# Fitting a minibinder to ALKBH7

This site poses a problem of mixed chemistry: greasy side chains lie among charged ones, beside an exposed strand edge whose backbone offers hydrogen bonds. The target is a metazoan alpha-ketoglutarate-dependent dioxygenase alkB homolog 7 (ALKBH7, mitochondrial isoform X3), and the binder has 93 residues. All structures and binding outcomes here come from computer modelling, not measurement.

Target sequence: MNSLIGMMSAIHGYRETERAKWNEENTKIINKVRVKAFPPGKPQLKFVHVLDLAAEGKIKPHVDSIRFCGDIIAGLSLLSDSVMRLTMVNHEEECKHDFFLPRRSLYIMSGIARQKYNHEVLGPEESIFEGKPVPRARRISIICRCEAESECD

Starting binder: NDDDDVLQPLTFGDGTPSFAVINMSDVEFEYPEGEFEYADSGDPDDDDLEISEEEEEEIIAEVAAELGIENPLELPLSPRFRRAFRKRLRRRR

Predicted structure:
């Protein structure tokens, strides 16, 4: 359903990196995220994605590729408060949910939200939650993913 | 406070949580400031890109060959891969 190009087109105003090995303190934080997000025994991607989103940047509505990403995504949202918006694919007007992401919060997306909803991070011009502005600044997210189903696909 | 770990659950159908926001107020992550790579080309027309599944697979194969990756199903979504993919996509436009 969702192509690699759709995922890559969604993010503007950003830098990024991926790493598998971290210092001791970061490793503890990443493990805490993984324990909260993934059931015991779930195969996890070893590389952790770090997204550095500029203050003016946004993440457009998209569904992460099921070819490259498993059914659970967890993102540690740092530095900036932000608003994440979920909209149901093909029903964006009827099914919309906004979530306030305070700095130092973790979102965990699975099941229907992972597979049937677009997700986005609102840019500064749109960053409003329950009628109140949510000022944007630089946002760093630490994204942990599980393995996609590799066989037969 | 420990009770603020789950702030905003979202459930569907049978009550199973599908989305949750959890407070992590005590984390102090050390950012890899020197390792970030710019992945966005800055092209304002990127939002309008549409390609077929066949074109996508062709570009994936070309990028895998360029980067020396033998198994496309094991391709990481690295910034280098994404940059090479986007560059080829624009050239086909």
């Amino acid at each position: 359903m969702n192509s690699l190009i759709g995922m890559m087109s969604a993010i503007h105003g950003y830098r990024e990196t991926e790493r598998a090995k971290w210092n001791e303190e970061n490793t503890k934080i990443i493990n805490k995220v993984r324990v909260k997000a993934f059931p015991p025994g779930k195969p996890q991607l070893k590389f952790v994605h770090v997204l550095d989103l500029a203050a003016e940047g946004k993440i457009k509505p998209h569904v992460d590729s099921i070819r490259f990403c498993g059914d659970i995504i967890a993102g540690l949202s740092l530095l900036s408060d932000s608003v994440m918006r979920l909209t149901m694919v093909n029903h964006e007007e009827e099914c919309k949910h906004d979530f306030f992401l305070p700095r130092r919060s973790l979102y965990i997306m699975s099941g229907i939200a992972r597979q049937k909803y677009n997700h986005e991070v609102l840019g500064p011009e749109e960053s409003i939650f329950e009628g109140k502005p949510v000022p944007r600044a630089r946002r760093i997210s630490i994204i942990c993913r599980c393995e996609a189903e590799s066989e037969c696909d | 406070n420990d009770d603020d770990d789950v702030l905003q659950p979202l459930t569907f159908g049978d009550g199973t949580p599908s989305f949750a926001v959890i407070n992590m107020s005590d984390v102090e992550f050390e950012y890899p400031e020197g390792e970030f790579e710019y992945a966005d080309s800055g092209d304002p027309d990127d939002d309008d890109l549409e390609i077929s599944e066949e074109e996508e697979e062709e570009i994936i194969a070309e990028v895998a060959a360029e980067l020396g990756i033998e198994n496309p199903l094991e391709l990481p979504l690295s910034p280098r891969f994404r940059r090479a993919f986007r560059k080829r996509l624009r050239r086909r436009r």

Each trial changes binder residues in the current lead, which at first is the starting design.

## The helical patch and the strand edge

In the binder's second helix, F85 rests on the target's L4, I5 and M8, and R86 hydrogen-bonds to M8's backbone. Do F85V and R86I gain or lose predicted affinity? Neither. V85 keeps only I5, while I86 covers I5 and M8, perhaps compensating.

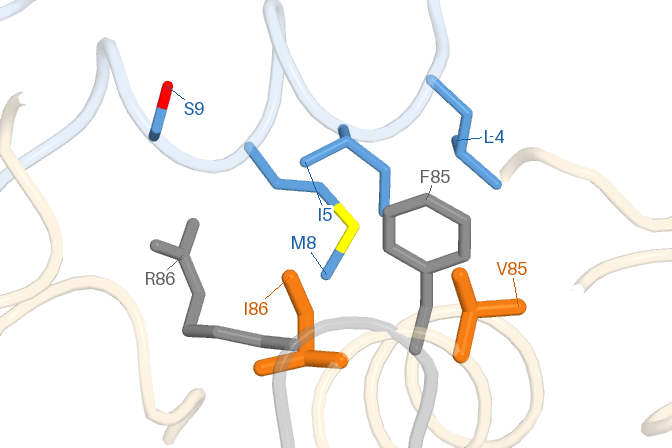
F85V and R86I near target L4, I5 and M8, with old side chains gray, new ones orange and target residues blue. Dashes in these pictures mark polar contacts in a single prediction; the discussion ignores those that don't recur across predictions.

Loop residue P72 grazes the target's F68, and E74 has no steady partner. With P72L and E74L, is binding predicted to tighten? No, it is essentially unchanged. The leucines only brush the target's F68 and L45, probably burying little surface.

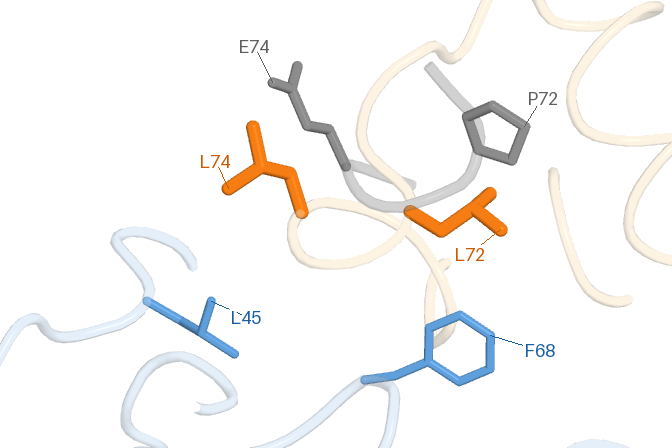
P72L and E74L near target L45 and F68.

On the binder's strands, L10 touches the target's H97 and F99, while S18 and A20 pair with the strand edge at S110 and I108. Would L10F, S18Y and A20V be a step backward? The prediction is more like standing still. The larger side chains add packing, but Y18 gives up serine's hydrogen bonds to the target's backbone, possibly an even trade.

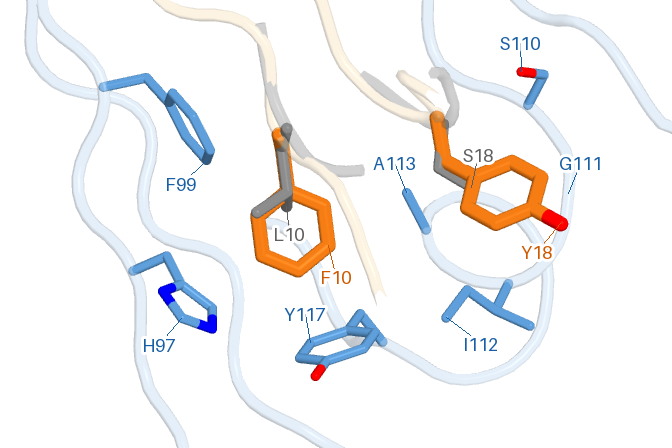
S18Y and L10F near target H97, F99, S110 and Y117.

The binder's Q8 lies against the target's F99 and F100, E37 pairs with E16's backbone, and D47 meets H12 and K60. True or false: Q8Y, E37K and D47E would favor binding. False; predicted binding is unaffected. Y8 moves to the target's M88 and I112, K37 keeps the backbone pairing, and E47 disengages, suggesting that D47's contacts are dispensable.

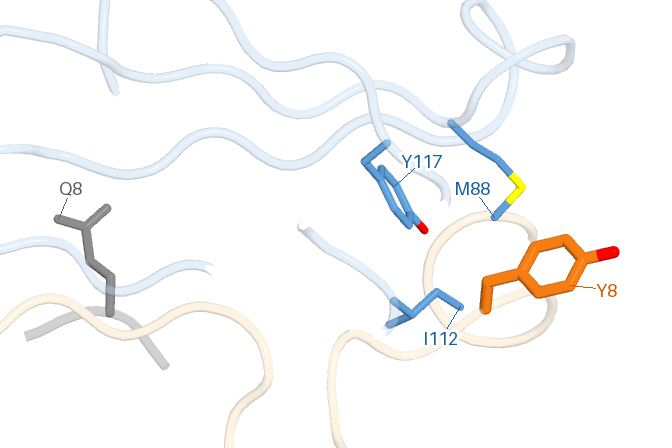
Q8Y near target M88, I112 and Y117.

Besides Q8's contacts, L73 brushes the target's R67 and F81 sits on L4. Is it true that Q8E, L73P and F81Y leave predicted binding unaffected? Yes, essentially. E8 retains the target's F99 despite a like charge nearby at E130, P73 makes no steady contact, and Y81's ring still covers L4. None of these changes is carried forward.

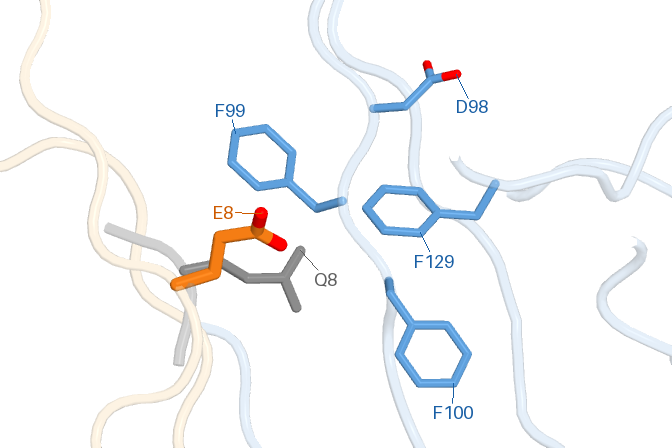
Q8E near target F99, F100 and F129.

## The loops beside the binder's helices

I51 touches the target's I5, P72 and L73 skim F68 and R67, and P76 has no steady partner. Do I51P, P72L, L73K and P76A raise or lower predicted affinity? They raise it, and all four enter the current lead. K73 forms a salt bridge with the target's E147, A76 settles on F68, P51 adds S3, and L72 still only grazes F68. Replacing two prolines may let the loop lie closer, though no single change can be credited.

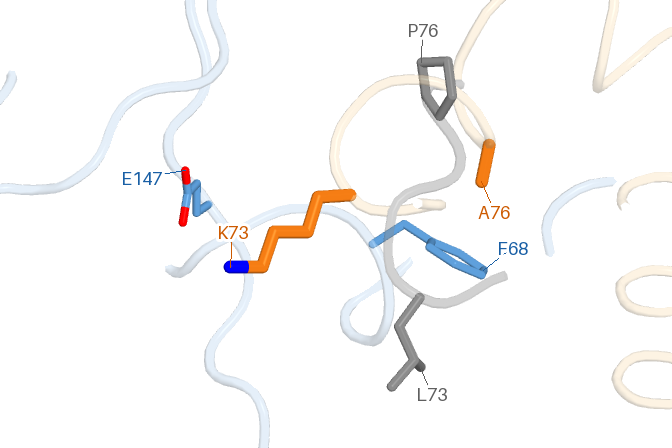
L73K and P76A near target F68 and E147.

Now I60 contacts the target's L4 and F68, E74 lies along L45, K46 and F47, and L75 is unengaged. Do I60L, E74L and L75Y give tighter modelled binding? Yes, and they are kept. Y75 meets the target's F47, L74 shifts to E147, and L60 retains F68, while the binder's L77 gains C69. The added packing plausibly outweighs E74's lost hydrogen bonds.

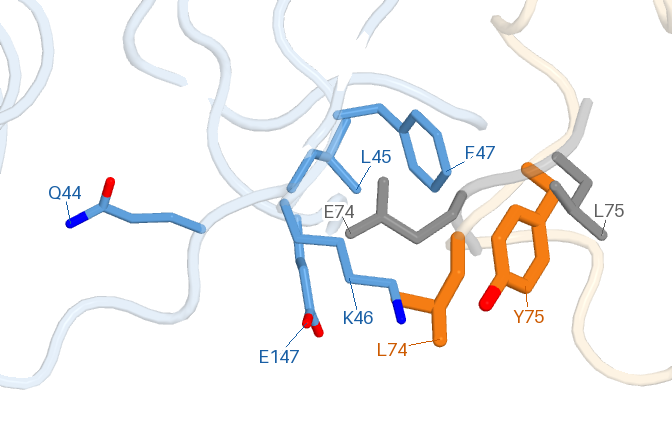
E74L and L75Y near target L45, F47 and E147.

At the start of the second helix, S78 grazes the target's E18, and P79 lies on E16, T17 and E18. Would S78T and P79V set the binder back? No, they are a predicted step forward and join the current lead. T78 presses against the target's E18 and F47, and both V79 and R80 make backbone hydrogen bonds to E18. Unlike proline, valine has a backbone NH to donate, which may help.

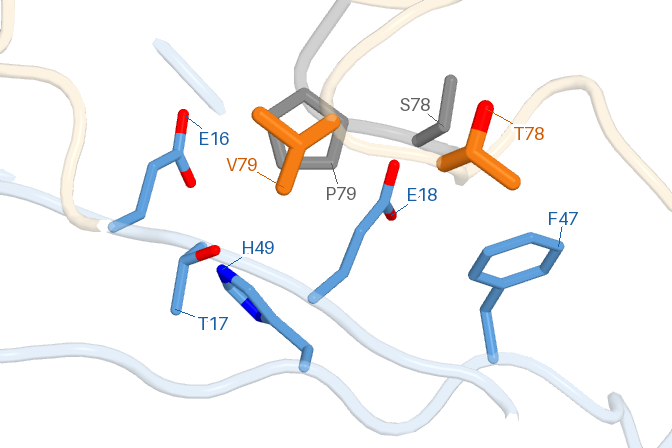
S78T and P79V near target E16, T17, E18 and F47.

## The strands and the long loop

The binder's M24 nestles among the target's K32, K36, L76, S105 and L106, and F29 among W22, N26, I29, I30, L78 and I142. N23 skims R104, and E53 is unengaged. True or false: N23L, M24I, F29Y and E53M would favor binding. False; predicted binding falls sharply. I24 keeps only the target's L106, Y29 loses W22, I30 and I142, and backbone pairing with R104 disappears. Branched isoleucine may fit poorly where flexible methionine reaches in, but the trial does not isolate it.

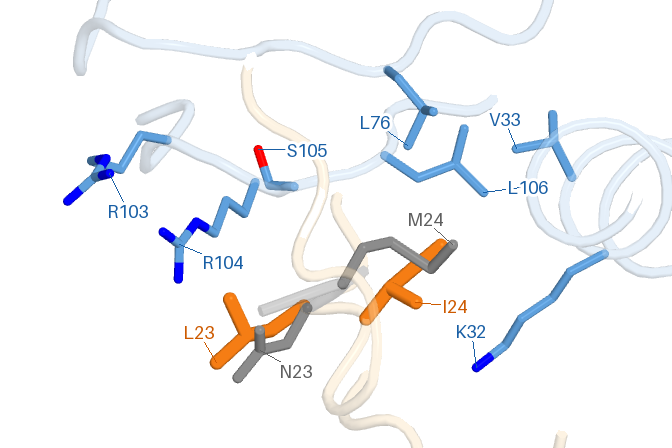
M24I and N23L near target K32, L76, R104 and L106.

L10 covers the target's H97 and F99, P17's backbone bonds to S110, E28 brushes I29, and D43 is free. Would L10Q, P17Q, E28V and D43Q leave modelled binding as it is? Yes, essentially. Q10 keeps both partners. Q17 disengages and the binder's S18 loses hydrogen bonds, perhaps offset by new packing from its F12.

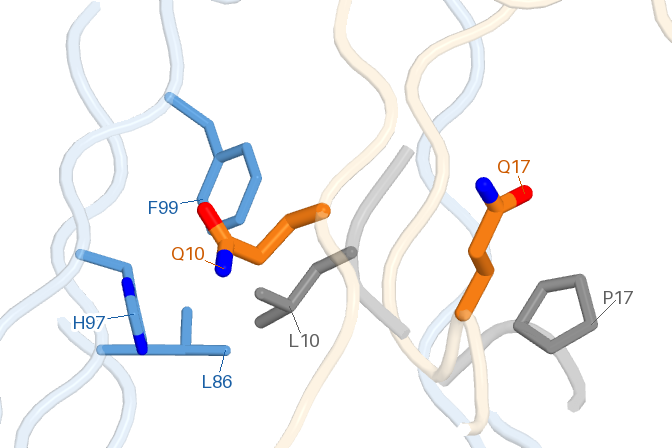
L10Q and P17Q near target L86, H97 and F99.

F19 fills a hydrophobic patch of target M84, L86, F99, Y107 and M109. D2 grazes K36, D46 touches S9, and F85 covers L4 and I5. Is affinity expected to rise or fall with D2N, F19M, D46E and F85M? Neither. M19 loses the target's M84 and L86 but holds the rest, and M85 keeps both partners, so methionine seems greasy enough for either place.

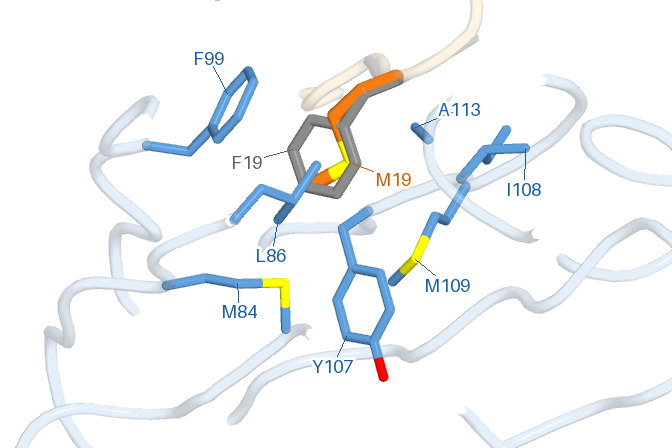
F19M near target M84, L86, F99, Y107 and M109.

A20 pairs with the target's I108, and E57 forms a salt bridge with R67. Are A20E and E57D predicted to bind more tightly? No, about equally. Both interactions survive, probably because one uses only backbone and the other keeps its negative charge.

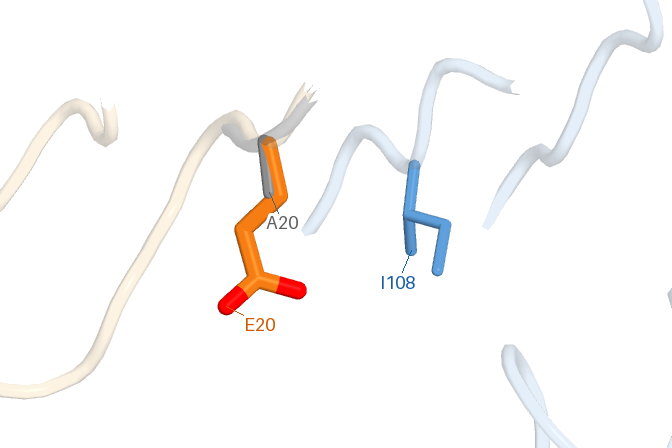
A20E beside target I108.

A20 again starts paired with the target's I108, while S41 has no steady partner. Would A20E with S41T be a step backward? No, the model has it standing still. The pairing holds, and T41 merely skims the target's G13 and Y14, likely too lightly to matter.

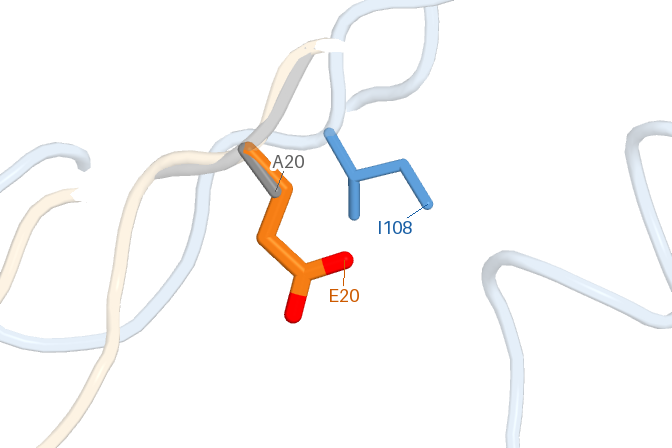
A20E next to target I108.

A20 holds that pairing, F29 sits in its pocket by the target's W22, E53 is free, and L77 touches M7, F68 and C69. True or false: A20Q, F29Y, E53Y and L77I would favor binding. False; predicted binding is unaffected. Q20 and I77 keep their partners, while Y29 trades the pocket for a hydrogen bond to the target's E25. New contacts from binder residues 36 to 38 may compensate. Tyrosine here evidently need not be costly.

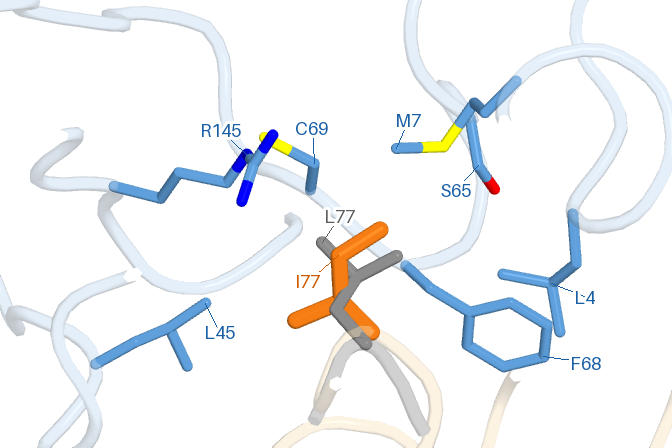
L77I near target M7, F68 and C69.

## The hydrophobic contacts across the interface

L10 lies on the target's H97 and F99, and L89 on I5. Is it true that L10I and L89F would make no predicted difference? Yes, essentially. I10 loses H97 but keeps F99, and F89 stays on I5, so these positions appear tolerant of shape.

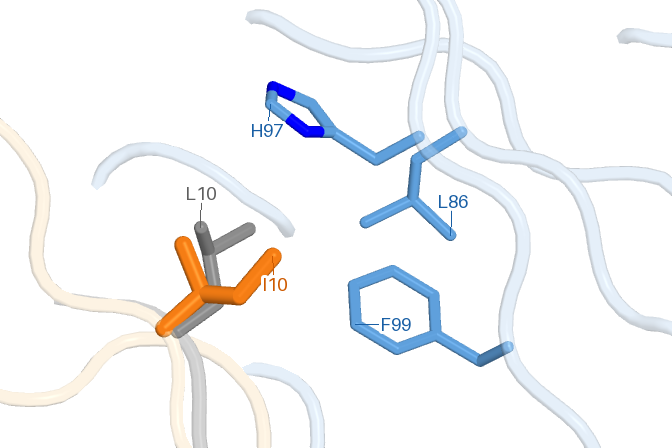
L10I near target L86, H97 and F99.

Next to F29 in its pocket, E30 hydrogen-bonds to the target's N23 and N26. Y75 rests on F47, and R80's backbone bonds to E18. Do F29I, E30Q, Y75F and R80F gain or lose computed affinity? They lose it. Q30 and F80 preserve the hydrogen bonds, but the binder's I29 misses the target's W22, I30 and L78, and F75 only grazes F47. Thinner packing at either place could be responsible.

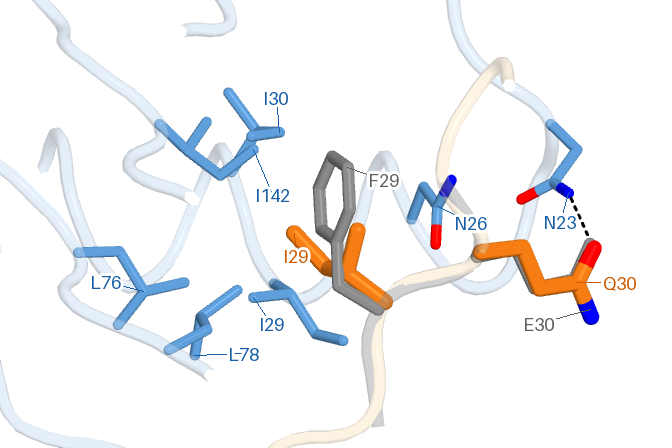
F29I and E30Q near target N23, N26, I29 and L78.

Q8 contacts the target's F99 and F100, F29 fills its pocket, and V79 spans E16, T17 and E18. Would Q8N, F29Y and V79N tighten predicted binding? No, it is far weaker. N8 scarcely reaches the target's F99, Y29 loses W22 and I30, and N79 loses T17. Since earlier trials tolerate Y29 and other residues at position 8, suspicion falls on the polar N79 or on the combination.

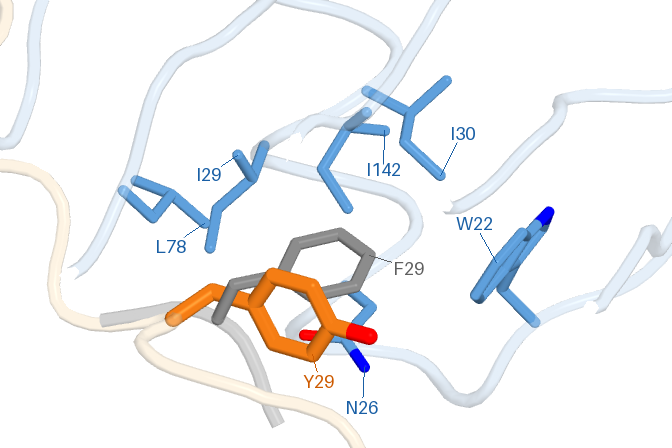
F29Y near target W22, I29, I30, L78 and I142.

L10 touches the target's H97 and F99, and R86 lies on I5 and M8. Would L10R and R86E be a setback? No, predicted binding holds level. R10 hydrogen-bonds to H97 and stays on F99, while E86 keeps both partners, suggesting that charge matters little at either position.

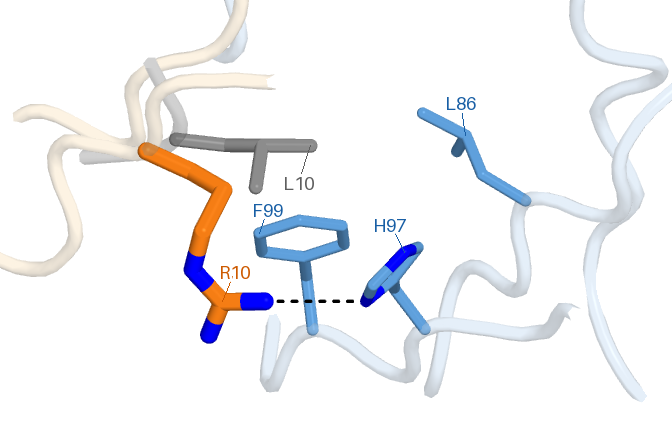
L10R near target L86, H97 and F99.

## The interface as a whole

The best design carries I51P, I60L, P72L, L73K, E74L, L75Y, P76A, S78T and P79V. It is predicted to bind far better than the start, with a confidently modelled interface.

Final binder: NDDDDVLQPLTFGDGTPSFAVINMSDVEFEYPEGEFEYADSGDPDDDDLEPSEEEEEEILAEVAAELGIENLKLYALTVRFRRAFRKRLRRRR

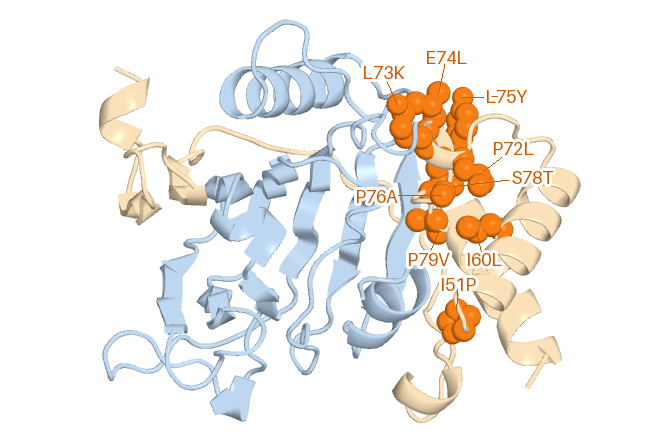
The whole final complex, with the target pale blue, the binder pale orange and changed side chains as orange spheres.

The predictions favor a binder whose residues 73 to 79 lie closely along the target. That means tyrosine at 75 against the target's F47, small or aliphatic residues at 76 and 77 against F68, and threonine and valine at 78 and 79 beside E18. These preferences are inferred from grouped changes.

They also favor keeping the backbone pairing along the target's R104 to S110, a hydrophobic residue at binder position 19, flexible methionine at 24 and, as the safest choice, phenylalanine at 29. Binder positions 10, 20 and 86 accept varied chemistry. Avoid combinations that thin the packing at 24, 29, 75 or 79, and expect little from greasy side chains that only skim the surface.